Student: The site to be covered is a stretch of strands and loops where aromatic rings and small residues lie among charges of both signs. How does a binder bury the nonpolar parts while accommodating the charges? The target is single-stranded DNA-binding protein from Rhodobacterales, and the design is a 90-residue minibinder.

Target: MLYTFAEFQIQGYVGRRTELGGGKVLKVSIAATDSWKDKDSGELRERTDWNTVTLFERSTAGFAWLKENLKPGDLVHVRGRIGESNYAKDGQTVYETSLTADRFAVVPVGKDG

Starting binder: DKFDSPEFKSLLRKIIARVAELEQQAAAQGDPEGAEVYRAIREQLEQILNGEGRNKQNNLARMRFMAAFAEARGATELAAMLRELIRILQ

Modelled complex:
Amino acid sequence: MLYTFAEFQIQGYVGRRTELGGGKVLKVSIAATDSWKDKDSGELRERTDWNTVTLFERSTAGFAWLKENLKPGDLVHVRGRIGESNYAKDGQTVYETSLTADRFAVVPVGKDG
Amino acid sequence: DKFDSPEFKSLLRKIIARVAELEQQAAAQGDPEGAEVYRAIREQLEQILNGEGRNKQNNLARMRFMAAFAEARGATELAAMLRELIRILQ
Repeated sequence: MLYTFAEFQIQGYVGRRTELGGGKVLKVSIAATDSWKDKDSGELRERTDWNTVTLFERSTAGFAWLKENLKPGDLVHVRGRIGESNYAKDGQTVYETSLTADRFAVVPVGKDG
Repeated sequence: DKFDSPEFKSLLRKIIARVAELEQQAAAQGDPEGAEVYRAIREQLEQILNGEGRNKQNNLARMRFMAAFAEARGATELAAMLRELIRILQ
């Protein structure tokens, strides 16, 4: 049986981290850089995309360790689900894309690195 | 070795000093999460200055992250200094 799903994968560097929900939620910004060769000029181009990923104590594997040990500048690999969140503002519902981590791993970097 | 060149070290010291200022400013202004990022940046750059963690490609990637963070914070002078450091190292 096939089920529907919306998933994401990010590998990038941790920026800000914010604890919320009495320490049961962690929001983490992650920078991922794309590069490509400009078709017309031949120059190497780069673009950094920032995405905020939400970790939940009850659903993200290894949450307790990440809460205590994840630091800015860590290289991470993240897998999770794409969803939609909403909130009320000025009598209207505002919709935002949400990224929720199921797995969130620090990628080891060698001692000489 | 480009990590030991006077040009590289001189700029690196200026960058470390600027990051330390931004770290203190963020903490004083009630932004402990931002201060934590600047502290991590300063510590990584200090390690490079002290001869540790000098893999060229890893440090180019880290410095690009640092420049991107500085831009996201509106610290455009710091971002420009980091891009110049990257250019020297490449």

Tutor: We can examine that by comparing each candidate with the current lead. All the structures and binding changes here are computed predictions, not experimental observations.

Student: What happens with G53S in a binder loop and A61I in helix 3?

Tutor: The pair is a large predicted loss, so the start remains the current lead. Beforehand, G53 grazes the target's K111, D112 and G113, and A61 rests against its Y13. The candidate cannot be placed reliably on the target, so there are no new contacts to show which swap is responsible.

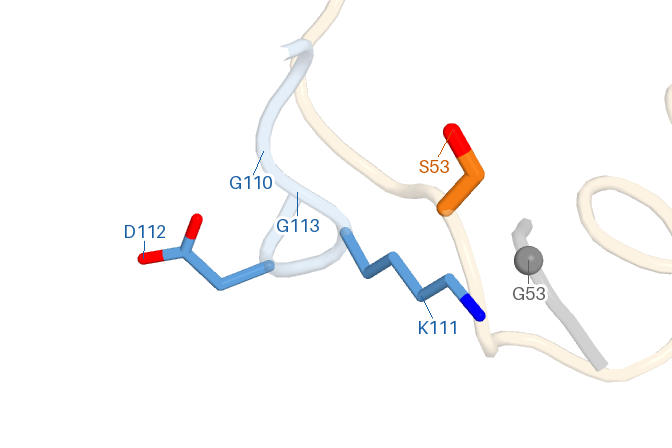
G53S near target G110, K111, D112 and G113, with the old side chain gray, the new one orange and target residues blue. Each close-up shows one of several predicted models, with close polar atoms joined by dashes; the text goes by what most predictions agree on, which may be fewer bonds.

Student: And A72K, in helix 3?

Tutor: It is predicted to stabilize the complex and is carried forward. Alanine hardly reaches target W50, whereas lysine lies against it. The longer side chain probably helps by covering more of the broad indole ring.

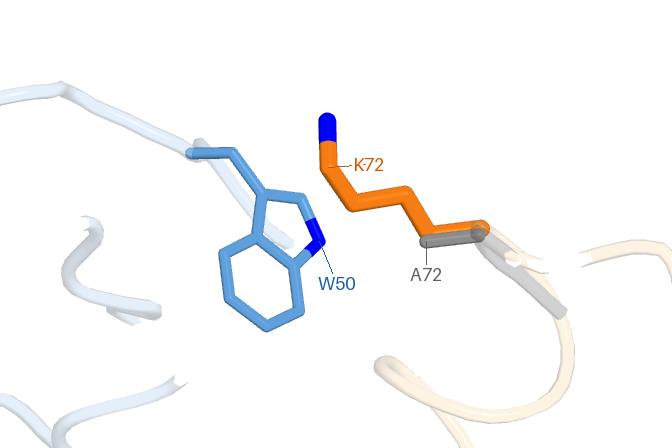
A72K beside target W50.

Student: How about Q47R in helix 2, together with A61N?

Tutor: This candidate is a better predicted binder and becomes the current lead. Binder position 47 has no lasting target contact before or after, while asparagine at 61 meets target Y13 as alanine does. An amide may suit the partly polar tyrosine, but the contacts do not explain the gain, and neither swap can take sole credit.

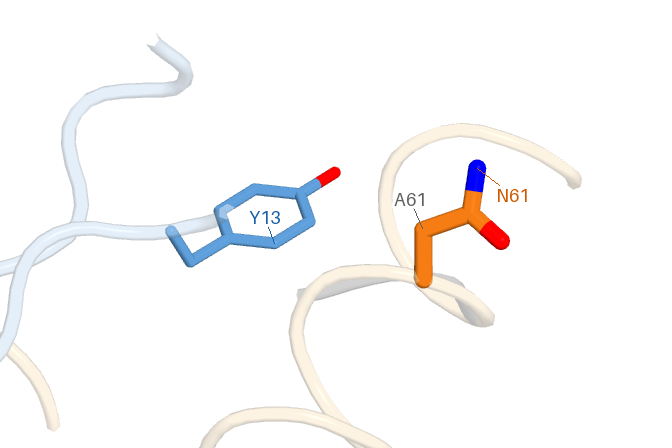
A61N beside target Y13.

Student: What does Q44R do, also in helix 2?

Tutor: Predicted binding is essentially unchanged, and the swap is not kept. Neither glutamine nor arginine engages the target consistently from here, so the added charge seems to have no partner.

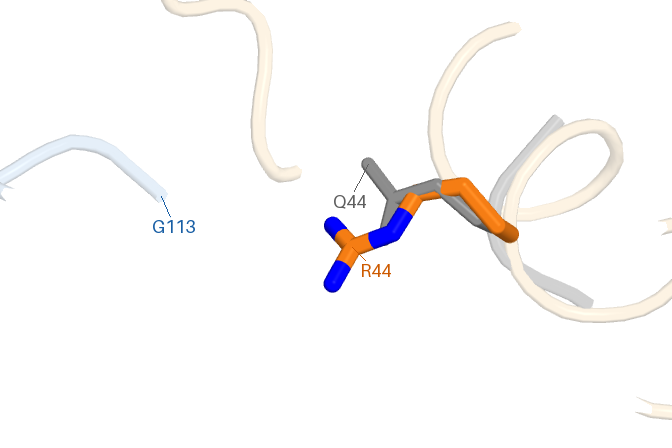
Q44R with target G113.

Student: Suppose G53S is paired with R73E in helix 3?

Tutor: That is a predicted gain, and both swaps enter the current lead. Binder R73 puts a positive charge near target R16, and glutamate replaces that repulsion with a salt bridge. Meanwhile, binder E33 loses its own bridge to R16, along with its hydrogen bond and packing with target T18. Serine at 53, like glycine, only brushes target D112 and G113, so the charge reversal is the likelier cause, though it is not isolated. Tolerance of serine here also casts suspicion on A61I in the first candidate.

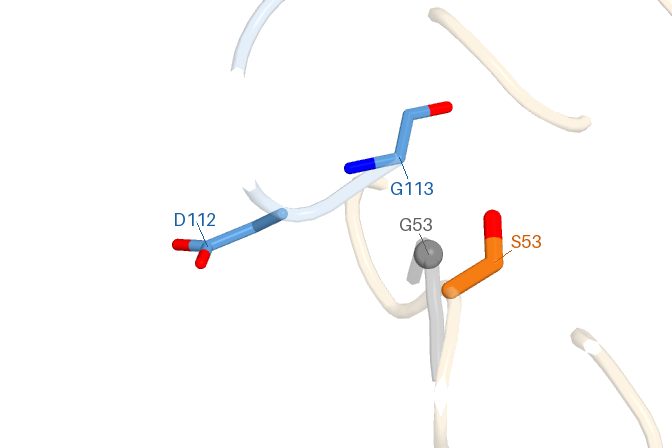
G53S near target D112 and G113.

Student: What if the positive residues in helix 3 trade places, with R62K and K72R?

Tutor: The calculation has no clear preference, so the current lead stays. Binder R62 donates a hydrogen bond to the backbone of target G113, while lysine gives that up and merely skims target Y13. Arginine at 72 still covers target W50. The hydrogen bond appears dispensable, at least in this pairing.

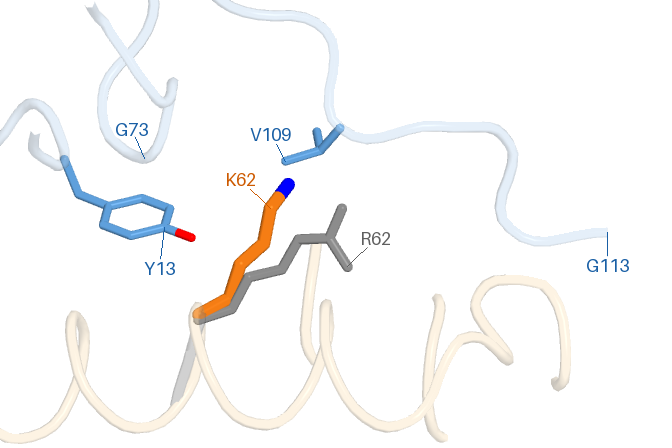
R62K with target Y13, G73, V109 and G113.

Student: How do G34A and V37A in helix 2 fare?

Tutor: They are predicted to be about neutral and are left out. Binder position 34 stays at the fringe of target R16. Valine at 37 touches target G15, R16 and P72, but the shorter alanine retains only P72. Neighbors may compensate, as binder E33 settles against target R16 and T18, and binder E36 against target R17.

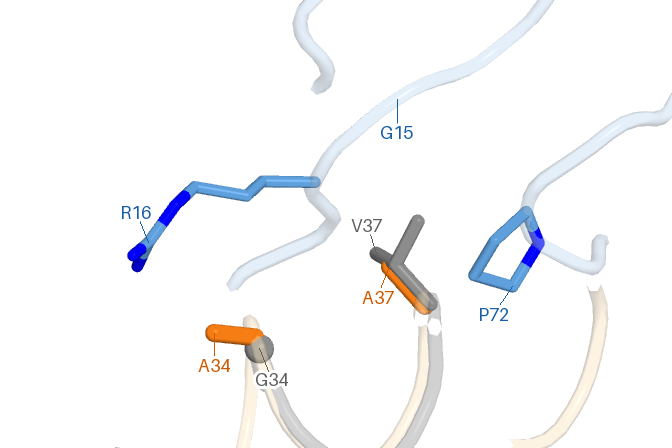
V37A and G34A with target G15, R16 and P72.

Student: What about reversing a charge with K72E?

Tutor: There is no appreciable predicted change, and lysine stays. Glutamate also lies against target W50, although binder N58 loses contact with target G113. Since opposite charges perform alike, lysine's advantage over alanine probably comes from its reach more than from attraction between a cation and the ring.

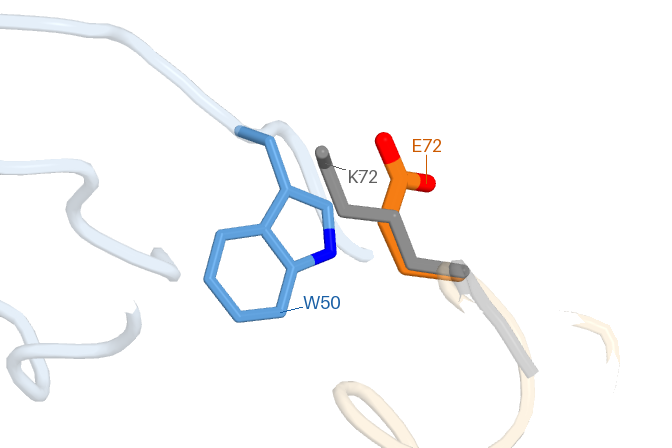
K72E beside target W50.

Student: And D31Y, in a binder loop?

Tutor: It comes out level with the current lead in the calculation and is not adopted. Aspartate forms a salt bridge with target R16, whereas tyrosine leans against that arginine. Binder E73 loses its bridge to R16 too, while binder E33 gains contact with it. Added packing plausibly offsets the lost charge pairing.

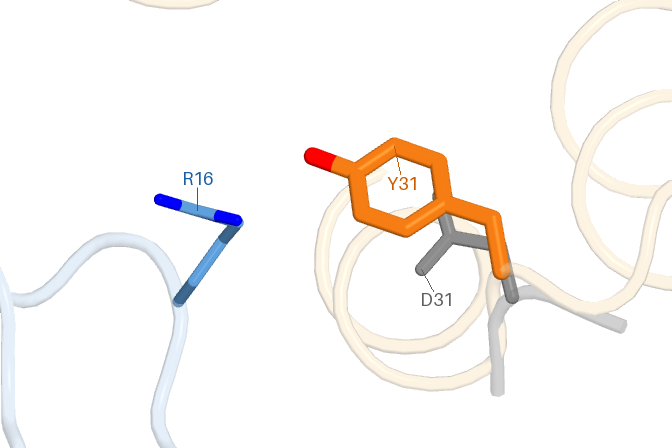
D31Y beside target R16.

Student: What comes of D31E combined with F65V in helix 3?

Tutor: This candidate is predicted to destabilize the complex and is set aside. Binder F65 spreads across the target's Y13, V14, G15, A31, W50 and G73, where the small residues presumably leave room for a flat ring. Valine reaches only Y13 and A31. Glutamate at binder position 31 also loses the bridge to target R16, and binder N61 parts from Y13. A new salt bridge from binder R54 to target D112 and packing of binder R64 against target E46 evidently fall short of compensating. Either swap could contribute to the loss.

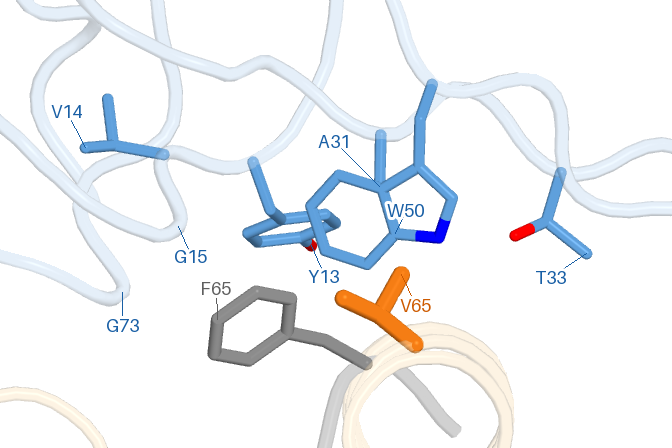
F65V with target Y13, V14, G15, A31, T33, W50 and G73.

Student: How about F65Q alongside E36D in helix 2?

Tutor: That is a poorer predicted binder, so neither swap is kept. Of the patch beneath phenylalanine, glutamine touches only target Y13, and the shortened acid at 36 nearly loses target P72. Elsewhere, binder R47 gains a hydrogen bond to the backbone of target K111, and binder R62 and R64 settle against target Y13 and E46, respectively. Both candidates lacking F65 decline, which suggests the ring matters, although each carries a second swap.

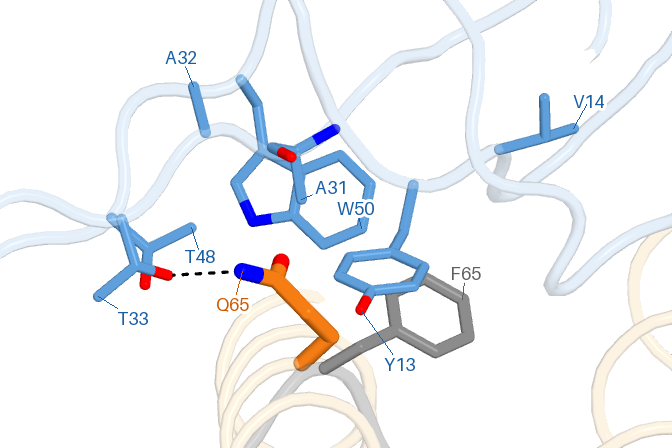
F65Q with target Y13, V14, A31, A32, T33, T48 and W50.

Student: What do E36F and the helix 3 swap A68N do together?

Tutor: Predicted stability holds about steady, and the current lead stands. Phenylalanine keeps the contact with target P72 and adds R17. Asparagine preserves alanine's packing against target T48 and hydrogen bonds to target T33 and T48. Binder E33 gains contact with target T18, and binder N55 and N58 with target D112, but N58 leaves target G113 and binder N61 leaves target Y13. The new hydrogen bonds may do little more than replace bonds to water.

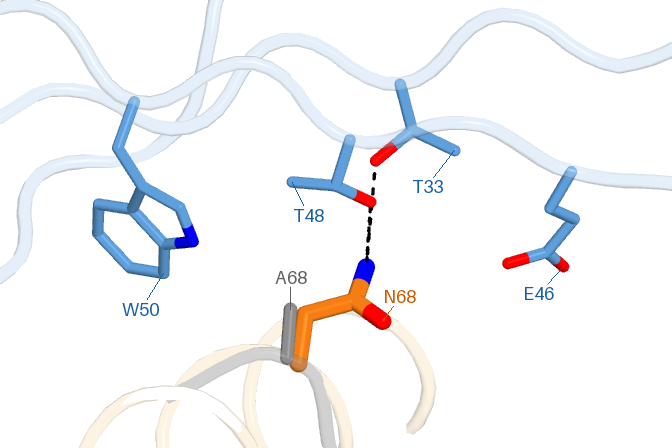
A68N with target T33, E46, T48 and W50.

Student: And if G34A is combined with K72R?

Tutor: The result is a predicted tie, with nothing carried forward. Alanine, like glycine, scarcely meets target R16, and arginine takes lysine's place against target W50. Binder E33 regains its bridge to R16 and its hydrogen bond and packing with target T18, without evident net benefit.

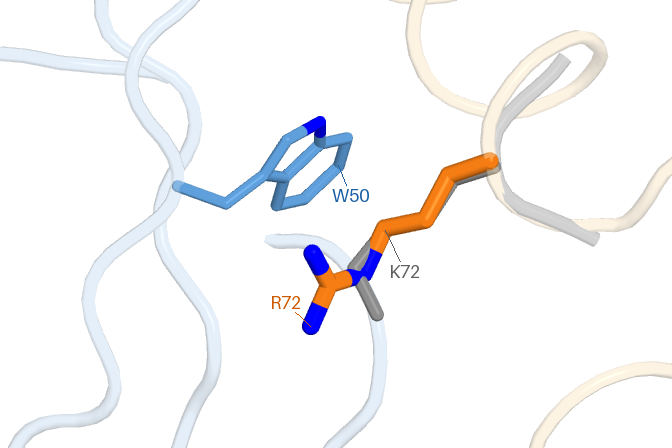
K72R beside target W50.

Student: What about removing charges from helix 3 with R64T and E73N?

Tutor: The pair is neither favored nor disfavored by the calculation, so the current lead is retained. Binder position 64 trades a salt bridge with target E46 for contact with target T33. At binder position 73, the bridge to target R16 becomes a hydrogen bond. A neutral partner seems adequate there, so the earlier gain may owe something to simply removing repulsion.

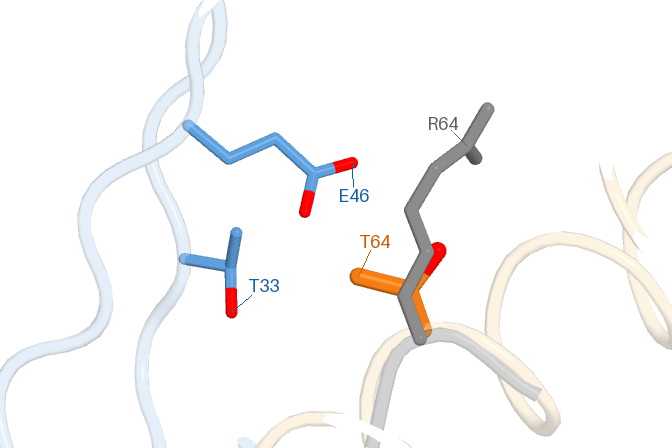
R64T with target T33 and E46.

Student: How does a candidate with K72I and E73D compare?

Tutor: It is a comparable predicted binder and does not replace the current lead. Isoleucine maintains the contact with target W50, which binder A68 now touches too, and aspartate preserves the salt bridge to target R16. This fits the idea that position 72 mainly supplies a surface for the ring.

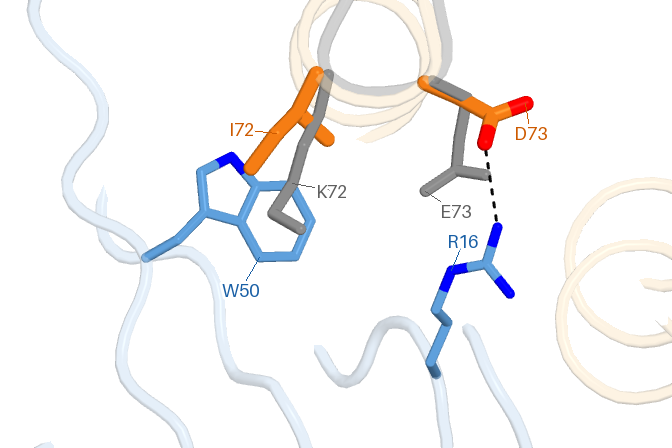
K72I and E73D with target R16 and W50.

Student: And K2L with F3Y, in the loop at the binder's N terminus?

Tutor: They make no real difference to predicted binding and are not kept. Neither position holds a persistent contact with the target, with old or new side chains. Binder R64 gains packing against target E46, to no apparent effect.

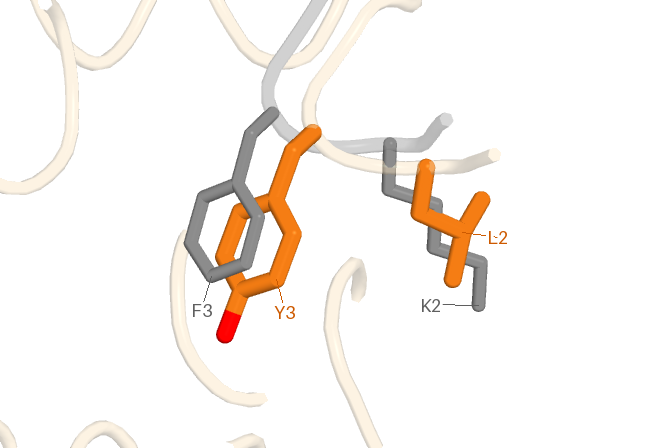
K2L and F3Y, with no target residue close enough to be drawn.

Student: Which design comes out best overall?

Tutor: The one carrying Q47R, G53S, A61N, A72K and R73E. It shows a large predicted gain over the start, and its interface is modelled with confidence.

Final binder: DKFDSPEFKSLLRKIIARVAELEQQAAAQGDPEGAEVYRAIREQLERILNGESRNKQNNLNRMRFMAAFAEKEGATELAAMLRELIRILQ

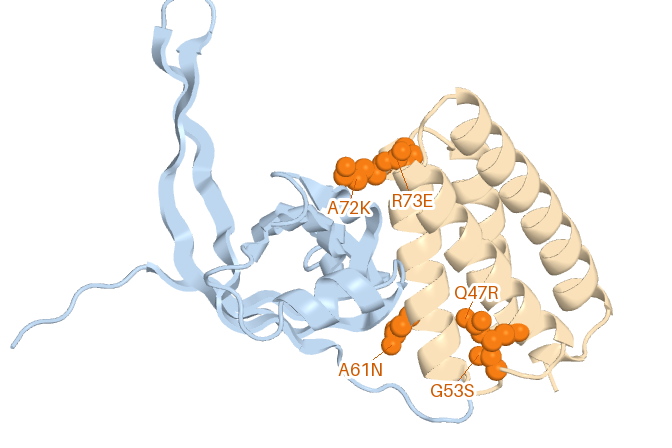
The whole final complex, with the target pale blue, the binder pale orange and side chains that differ from the start as orange spheres.

Student: So what does this target want from a binder?

Tutor: The predictions favor an interface centered on helix 3, with phenylalanine at 65 spanning the patch that includes target Y13 and W50. Binder F69 also meets W50, as does position 72, where a side chain larger than alanine seems to matter more than charge. Near target R16, they favor an acid or a neutral hydrogen-bonding partner at binder position 73, and accept aspartate or tyrosine at 31.

Around that center, binder N61 meets target Y13, binder E36, V37 and A40 cover target P72, and the backbone of binder R54 and N55 hydrogen bonds to that of target D112. Binder positions 62, 64 and 68 tolerate the swaps tried, while changes at 2, 3 and 44 bring no predicted benefit. The things to avoid, each inferred from paired swaps, are a small or polar replacement for F65, a positive charge at 73 facing target R16, and probably isoleucine at 61.